Mutations in a minibinder for a transglycosylase SLT domain-containing protein

A protein surface that mixes broad aromatic rings and aliphatic side chains with polar groups poses a double problem: a binder must shield the nonpolar parts from water while leaving the polar ones with hydrogen-bonding partners. The site studied here, on a transglycosylase SLT domain-containing protein from Burkholderiales, was a surface of this kind, formed by helices and their adjoining loops. All structures and binding effects below were predicted by computation, and none should be taken as an experimental result.

Target sequence: MDFLLITVLAGSLGMGQPAQTHQVNVALPAQLPANCVQAAANRYDVPAMLLLAIVKWESRGKQAVNCKNAAGGCDLGIAQINTKWWAPHLMKNYGIAPERLLNDNCQALMAQSYILRKESQAAQCKGNLWCAAARYHSPNSTELQQKYIARVWDEHLGILQRGAF

Starting sequence of the 78-residue minibinder: MTEEEKRIILFSTLGTLKLALFPPEKRKEAMEIARKGPVTEEKIEKVEDLVLELIKEGIKGNFDGVEKAYQKILKILK

Modelled complex:
């Protein structure tokens, strides 16, 4: 994992912000290193379980490119970060190449945590991270937001019940 | 599931109320009530459903629905 790129993301958003301590209390596969999940969770104060539940639903932890969405563009990597808004934003503002969102899982986790924190700041959410997850999926459709959250919740419960991703 | 596993699941599920910006005193209230009662799989399933309802209502901005879901959670925990 490239700690310099992670530090740049954190530095530009929250220099001096209080650190939160998040722990990973479930078994993880090798492609999701616990230190990367914890770093992403702690940097933006996003619970590790929420990050894991989203990754589980989006990709099951496998690097993938999905270009079948109706809005055009593609969803990249374990977090399925889209190429239409978020990937260009990350490249322009932080120099993070889109291929890193696909093939660097630690970078993808850090980017996903950043995105959730940014989406939580929307007027709809007022800091609510489940609302942020819903907006990440579909910012303009309450129906799609509701369906997505039910899926992510099911993954969260499954991870919790198994004690493992 | 063991009693310990059931308690871990129930308390972790209740812990997600923090993510919905639920006031800390209400989350603490639910935890205190949950500590006193037995933990059954039926109680866990009902609480899981109600926490999802609470999250969904919060996303919609329906705070009366959030409060109603919370009160149902408390009844299940008692």
């Amino acid at each position: 994992m490239d700690f310099l790129l992670i530090t740049v993301l954190a530095g530009s958003l929250g220099m001096g912000q209080p650190a939160q301590t998040h722990q990973v209390n479930v078994a993880l596969p090798a492609q999701l290193p616990a230190n990367c999940v914890q770093a992403a969770a702690n940097r933006y104060d996003v619970p590790a379980m929420l990050l894991l539940a989203i990754v589980k639903w989006e990709s099951r932890g496998k690097q993938a490119v999905n270009c079948k969405n109706a809005a055009g563009g593609c969803d990249l990597g374990i977090a399925q970060i889209n190429t239409k808004w978020w990937a260009p934003h990350l490249m322009k503002n932080y120099g993070i190449a889109p291929e890193r969102l696909l093939n660097d899982n630690c970078q993808a986790l850090m980017a996903q945590s950043y995105i959730l924190r940014k989406e939580s700041q929307a007027a709809q959410c007022k800091g609510n991270l489940w609302c942020a997850a819903a907006r990440y999926h579909s910012p303009n459709s309450t129906e799609l937001q509701q369906k997505y959250i039910a899926r992510v919740w099911d993954e969260h419960l499954g991870i919790l019940q198994r004690g493992a991703f | 599931m063991t009693e310990e596993e059931k308690r871990i699941i129930l308390f972790s599920t209740l812990g997600t109320l923090k993510l919905a910006l639920f006031p800390p005193e209400k989350r603490k209230e639910a935890m205190e009530i949950a500590r006193k009662g037995p933990v059954t799989e039926e109680k866990i399933e009902k609480v899981e459903d109600l926490v999802l309802e609470l999250i969904k209502e919060g996303i919609k901005g329906n705070f009366d629905g959030v409060e109603k879901a919370y009160q149902k959670i408390l009844k299940i925990l008692k």

In the starting model, the binder's first and third helices met around target W153, with target W130 and L160 extending the nonpolar surface and target T142 and Q146 forming a polar edge. Each design was made from, and compared with, the best sequence up to that point, called the parent sequence. Mutations always refer to the binder.

Design 1. K56Y, in the third helix, was predicted to bind much worse. The backbone of binder K56 had formed a hydrogen bond with target Q146. The tyrosine instead bonded to the backbone of Q146 and reached target I149, but binder I59 lost target W130 and A134, and binder K60 lost Q146. Accommodating a rigid ring may have disturbed the next turn of the helix.

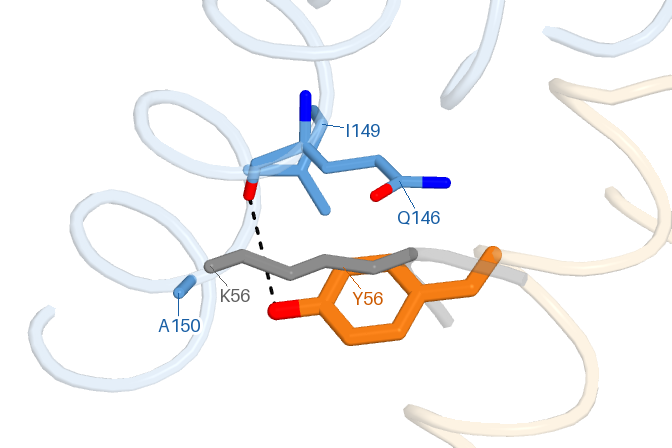
K56Y beside target Q146, I149 and A150, with the old side chain in gray, the new one in orange and target residues in blue. These views use one predicted model apiece and draw its polar contacts as dashes; the text counts only contacts that most of the models share.

Design 2. K56R was expected to reduce affinity. Arginine kept the positive charge and the original hydrogen bond, and added bonds to both the backbone and the side chain of target Q146. The binder also moved on the target, which suggests that the larger guanidinium group found its partners at some cost to the overall fit.

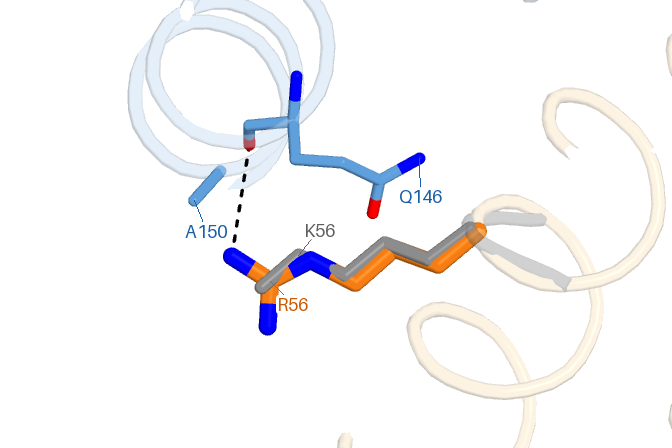
K56R with target Q146 and A150.

Design 3. K60S, further along the same helix, was predicted to be damaging. The lysine had lain against target T142 and Q146. Serine formed a hydrogen bond with Q146 but gave up that packing, and binder I59 lost target A134. The long aliphatic stem of lysine probably covered this edge better than a short polar group could.

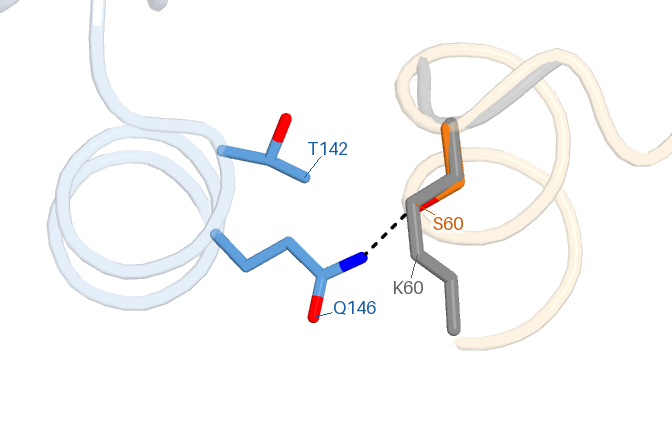
K60S with target T142 and Q146.

Design 4. With L52F, the binder was predicted to bind far worse. The leucine had rested on target A150 and W153 from the third helix. Phenylalanine kept these contacts and added target I149, but the binder was displaced: its T13 and T16 lost W153, as did the backbone hydrogen bond from its E48. The ring appeared too bulky to share the tryptophan with these neighbours.

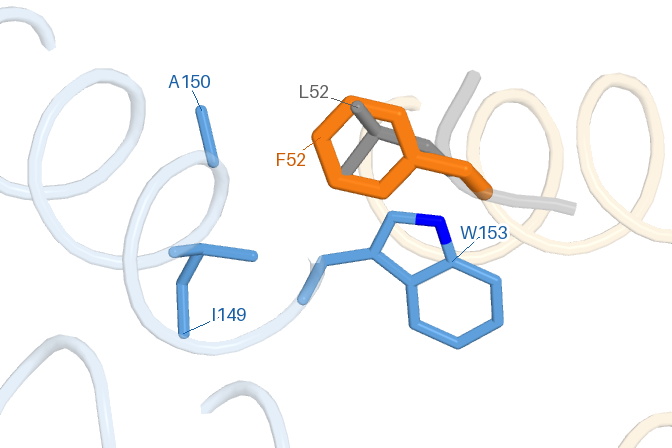
L52F with target I149, A150 and W153.

Design 5. L52E was expected to hurt severely. The model could not place this binder reliably, so no new contacts could be assigned. A carboxylate in place of the leucine would have to shed water against target A150 and W153 with no opposite charge to compensate, a likely source of the penalty.

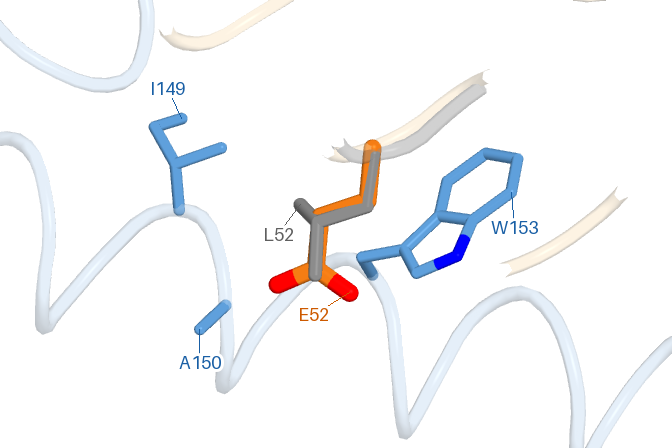
L52E, laid onto the parent's pose, with target I149, A150 and W153.

Design 6. A20Y, in the first helix, was predicted to bind worse. The alanine had only grazed target N128, whereas tyrosine made fuller contact with that loop residue. Elsewhere, binder K60 lost target T142. The added bulk may have unsettled the far edge of the interface, though the link was uncertain.

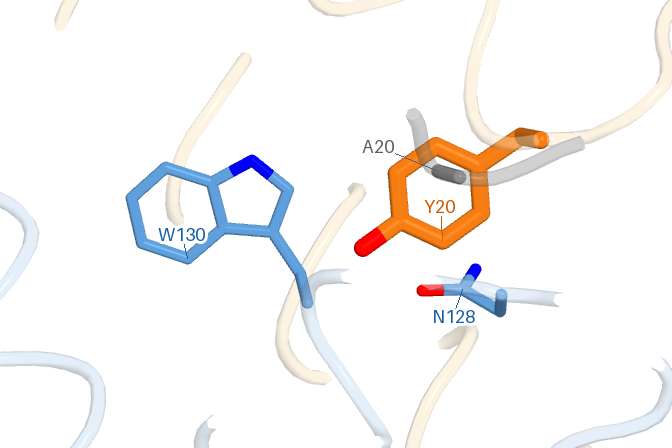
A20Y with target N128 and W130.

Design 7. At the binder's N terminus, M1V was expected to hurt. Neither methionine nor valine made lasting contact with the target, so the contacts did not explain the result.

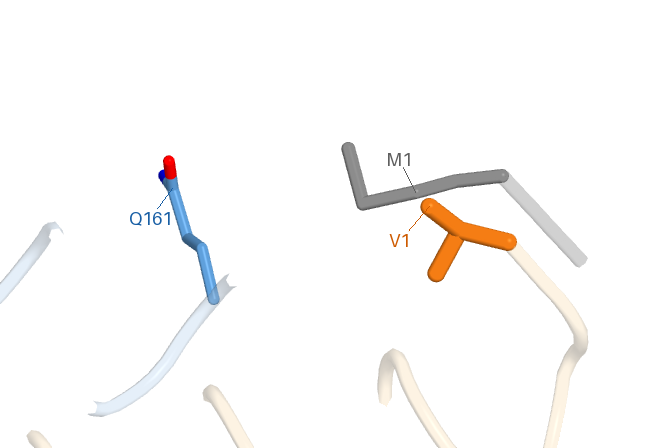
M1V with target Q161.

Design 8. I55W was predicted to be highly damaging. From the third helix, the isoleucine had touched both target W130 and W153. The new tryptophan did so too, but the binder shifted, separating its I59 from target W130 and its K60 from target T142. The space by the two target rings seemed better suited to a compact side chain than to another indole.

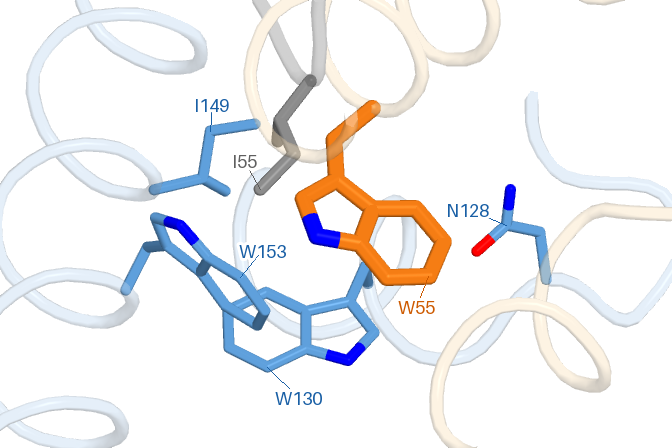
I55W with target N128, W130, I149 and W153.

Design 9. Together, L19D and L52V were expected to reduce affinity greatly. Binder L19, in the first helix, had contacted target P47 and W130, while binder L52 had covered target A150 and W153. No dependable binding arrangement emerged for the variant. One mutation introduced a charge and the other shortened a central nonpolar side chain, but this design could not separate their effects.

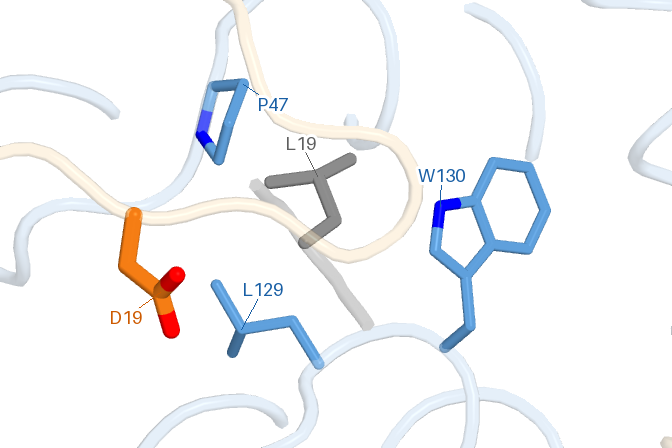
L19D, laid onto the parent's pose, with target P47, L129 and W130.

Design 10. The combination of S12A and I55L was predicted to bind much worse. Alanine retained the serine's contact with target L160, but the leucine touched only target W130 and no longer W153. The binder moved, its I9 losing target Q161 and its I59 losing W130. The branching of isoleucine may have mattered for spanning the two rings, although a contribution from S12A could not be excluded.

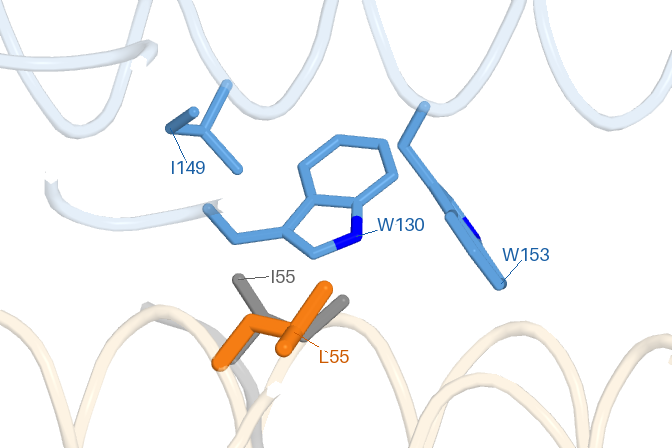
I55L with target W130, I149 and W153.

Design 11. E48D, in the third helix, was expected to reduce affinity. Like glutamate, the aspartate contacted target L157 and bonded through its backbone to target W153. These unchanged contacts offered no explanation, though aspartate is generally less favourable within a helix.

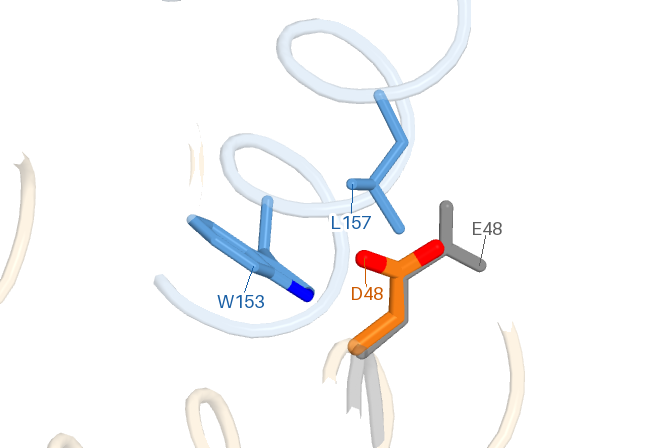
E48D with target W153 and L157.

Design 12. L21A, in the loop after the first helix, was predicted to bind better. Neither residue held a persistent contact with the target, but the binder settled into a different position, in which the backbone of its T16 formed a hydrogen bond with target W130. The benefit was presumably indirect, with the smaller side chain allowing the end of the helix to sit differently. This design became the parent sequence.

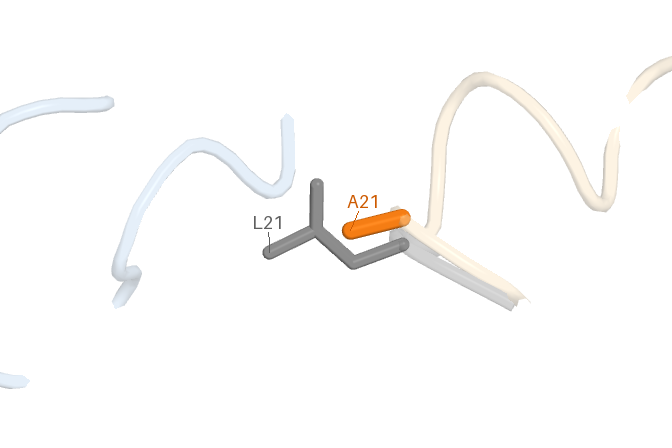
L21A, with the old binder laid onto the new pose and no target residue near enough to be drawn.

Design 13. F11Y with K60F was predicted to be severely damaging. Binder F11, in the first helix, had touched target L9, and binder K60 had lain along target T142 and Q146. The variant's placement was too uncertain to interpret. An added hydroxyl beside leucine or a rigid ring at the polar edge could each have been unfavourable.

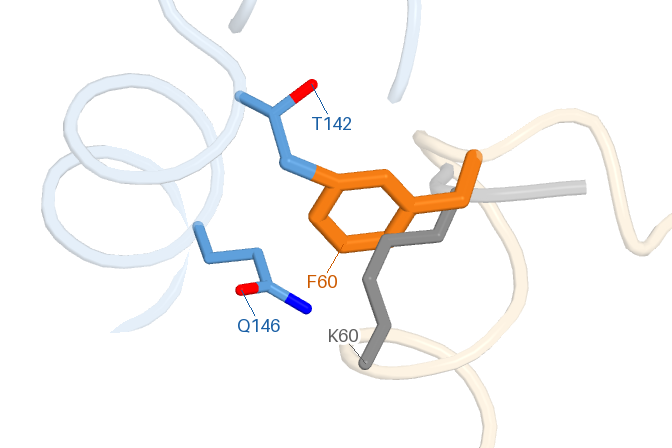
K60F with target T142 and Q146.

Design 14. L52M and K60Q were jointly expected to hurt a great deal. In the parent sequence, binder L52 reached target I149, A150 and W153, and methionine lost A150. Glutamine kept the lysine's contact with target T142 but not with Q146. Binder T16 also lost its packing and hydrogen bond with target W130, and binder E48 its bond with W153. Even these fairly conservative replacements seemed to loosen the fit, though neither could be blamed individually.

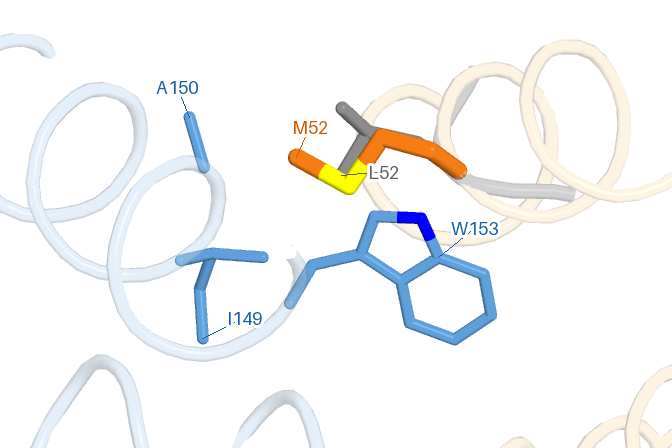
L52M with target I149, A150 and W153.

Design 15. T13I and L19D, both in the first helix, were expected to enhance affinity. Isoleucine kept the threonine's contact with target W153 and extended to target L160, a nonpolar pair suited to an all-hydrocarbon side chain. Aspartate gave up the leucine's packing against target L129 and W130, but retained P47 and a backbone-to-backbone hydrogen bond with L129. Binder A21 gained target N128, while binder T16 lost its hold on W130. Neither mutation could be credited alone. The acceptance of L19D here pointed towards L52V as the difficulty in design 9, although the surrounding sequence also differed. Both mutations joined L21A in the new parent sequence.

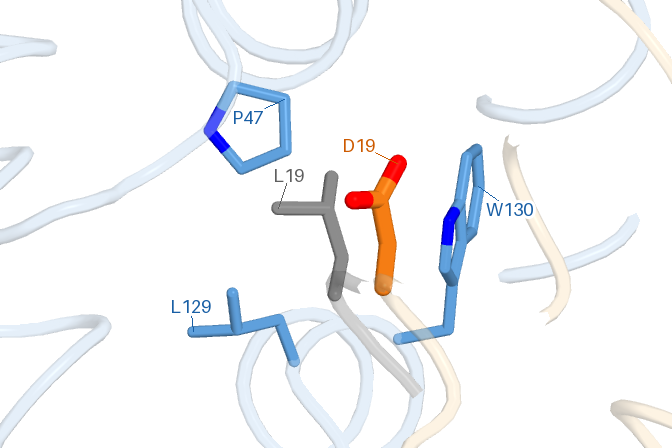
L19D with target P47, L129 and W130.

Design 16. S12N with E48Q was predicted to be tolerated, with little change in binding. Asparagine still touched target L160, and glutamine preserved both the contact with target L157 and the backbone bond to target W153. The negative charge at binder position 48 thus appeared dispensable, at least in this pairing. The parent sequence was retained.

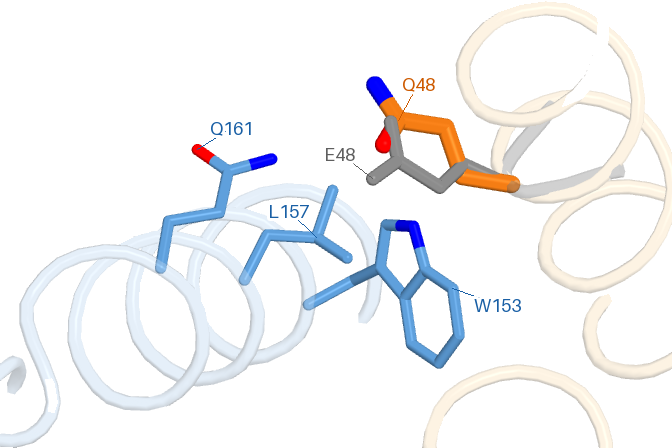
E48Q with target W153, L157 and Q161.

Design 17. Combining K56Y with I59E gave a design predicted to bind far worse, and the model found no trustworthy placement for it. In the parent sequence, binder K56 engaged target Q146 and I149, while binder I59 nestled against target C131, A134 and I149 and bonded through its backbone to target Q124. A carboxylate would be poorly suited to that nonpolar patch, but K56Y alone had already been predicted to be very damaging, so the cost of I59E remained unknown.

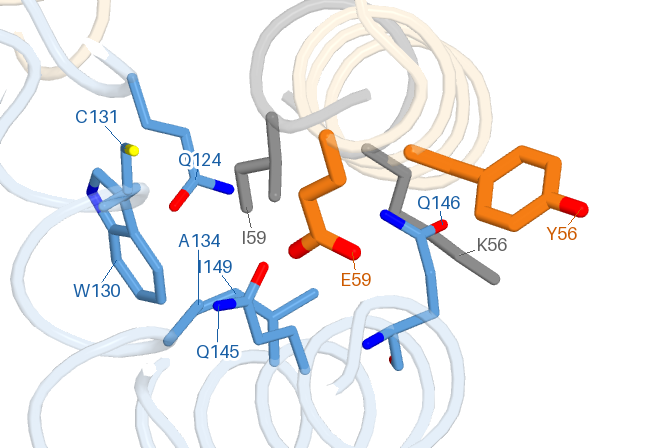
I59E and K56Y, laid onto the parent's pose, with target Q124, W130, C131, A134, Q145, Q146 and I149.

Design 18. I9V, in the first helix, was expected to leave affinity about the same. The isoleucine had rested against target L160, which the shorter valine only brushed. Close packing from this position apparently contributed little, and the mutation was not carried forward.

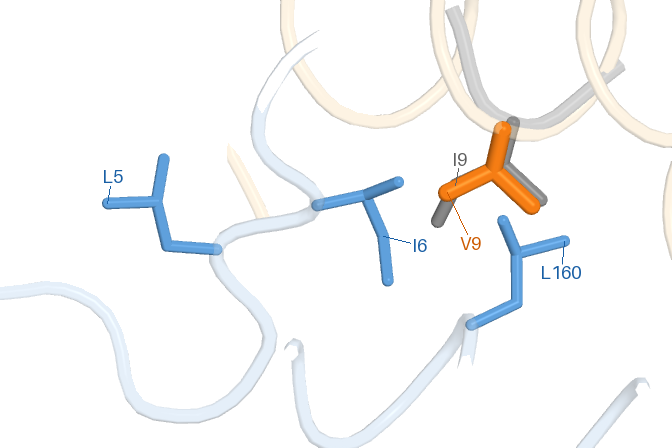
I9V with target L5, I6 and L160.

The best sequence overall was design 15, carrying T13I, L19D and L21A. It was predicted to bind far better than the starting design, and its interface was modelled with confidence.

Final sequence: MTEEEKRIILFSILGTLKDAAFPPEKRKEAMEIARKGPVTEEKIEKVEDLVLELIKEGIKGNFDGVEKAYQKILKILK

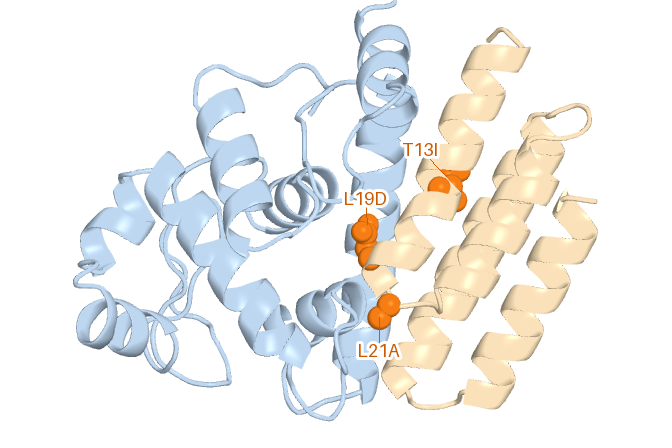
The final complex, with the target in pale blue, the binder in pale orange and the side chains that differ from the start as orange spheres.

Taken together, the predictions favoured a closely fitted set of medium-sized side chains around target W153, supplied by binder I13, T16, V51, L52 and I55. Leucine was preferred at position 52, beside target A150, and isoleucine at 55, between the target's tryptophans. Binder I59 covered the nonpolar patch of target C131, A134 and I149. At the polar edge around target T142 and Q146, the predictions favoured lysine at binder positions 56 and 60, and at position 48 they preferred glutamate to aspartate while accepting glutamine alongside S12N.

The first helix and its following loop offered more latitude. Alanine was favoured at binder positions 20 and 21, near target N128, aspartate at 19 was accepted together with isoleucine at 13, and position 9 tolerated valine. The predictions argued against aromatic rings at positions 20, 52, 55 and 56, against a negative charge at 52, and against gaining a local contact or hydrogen bond at the expense of the surrounding fit.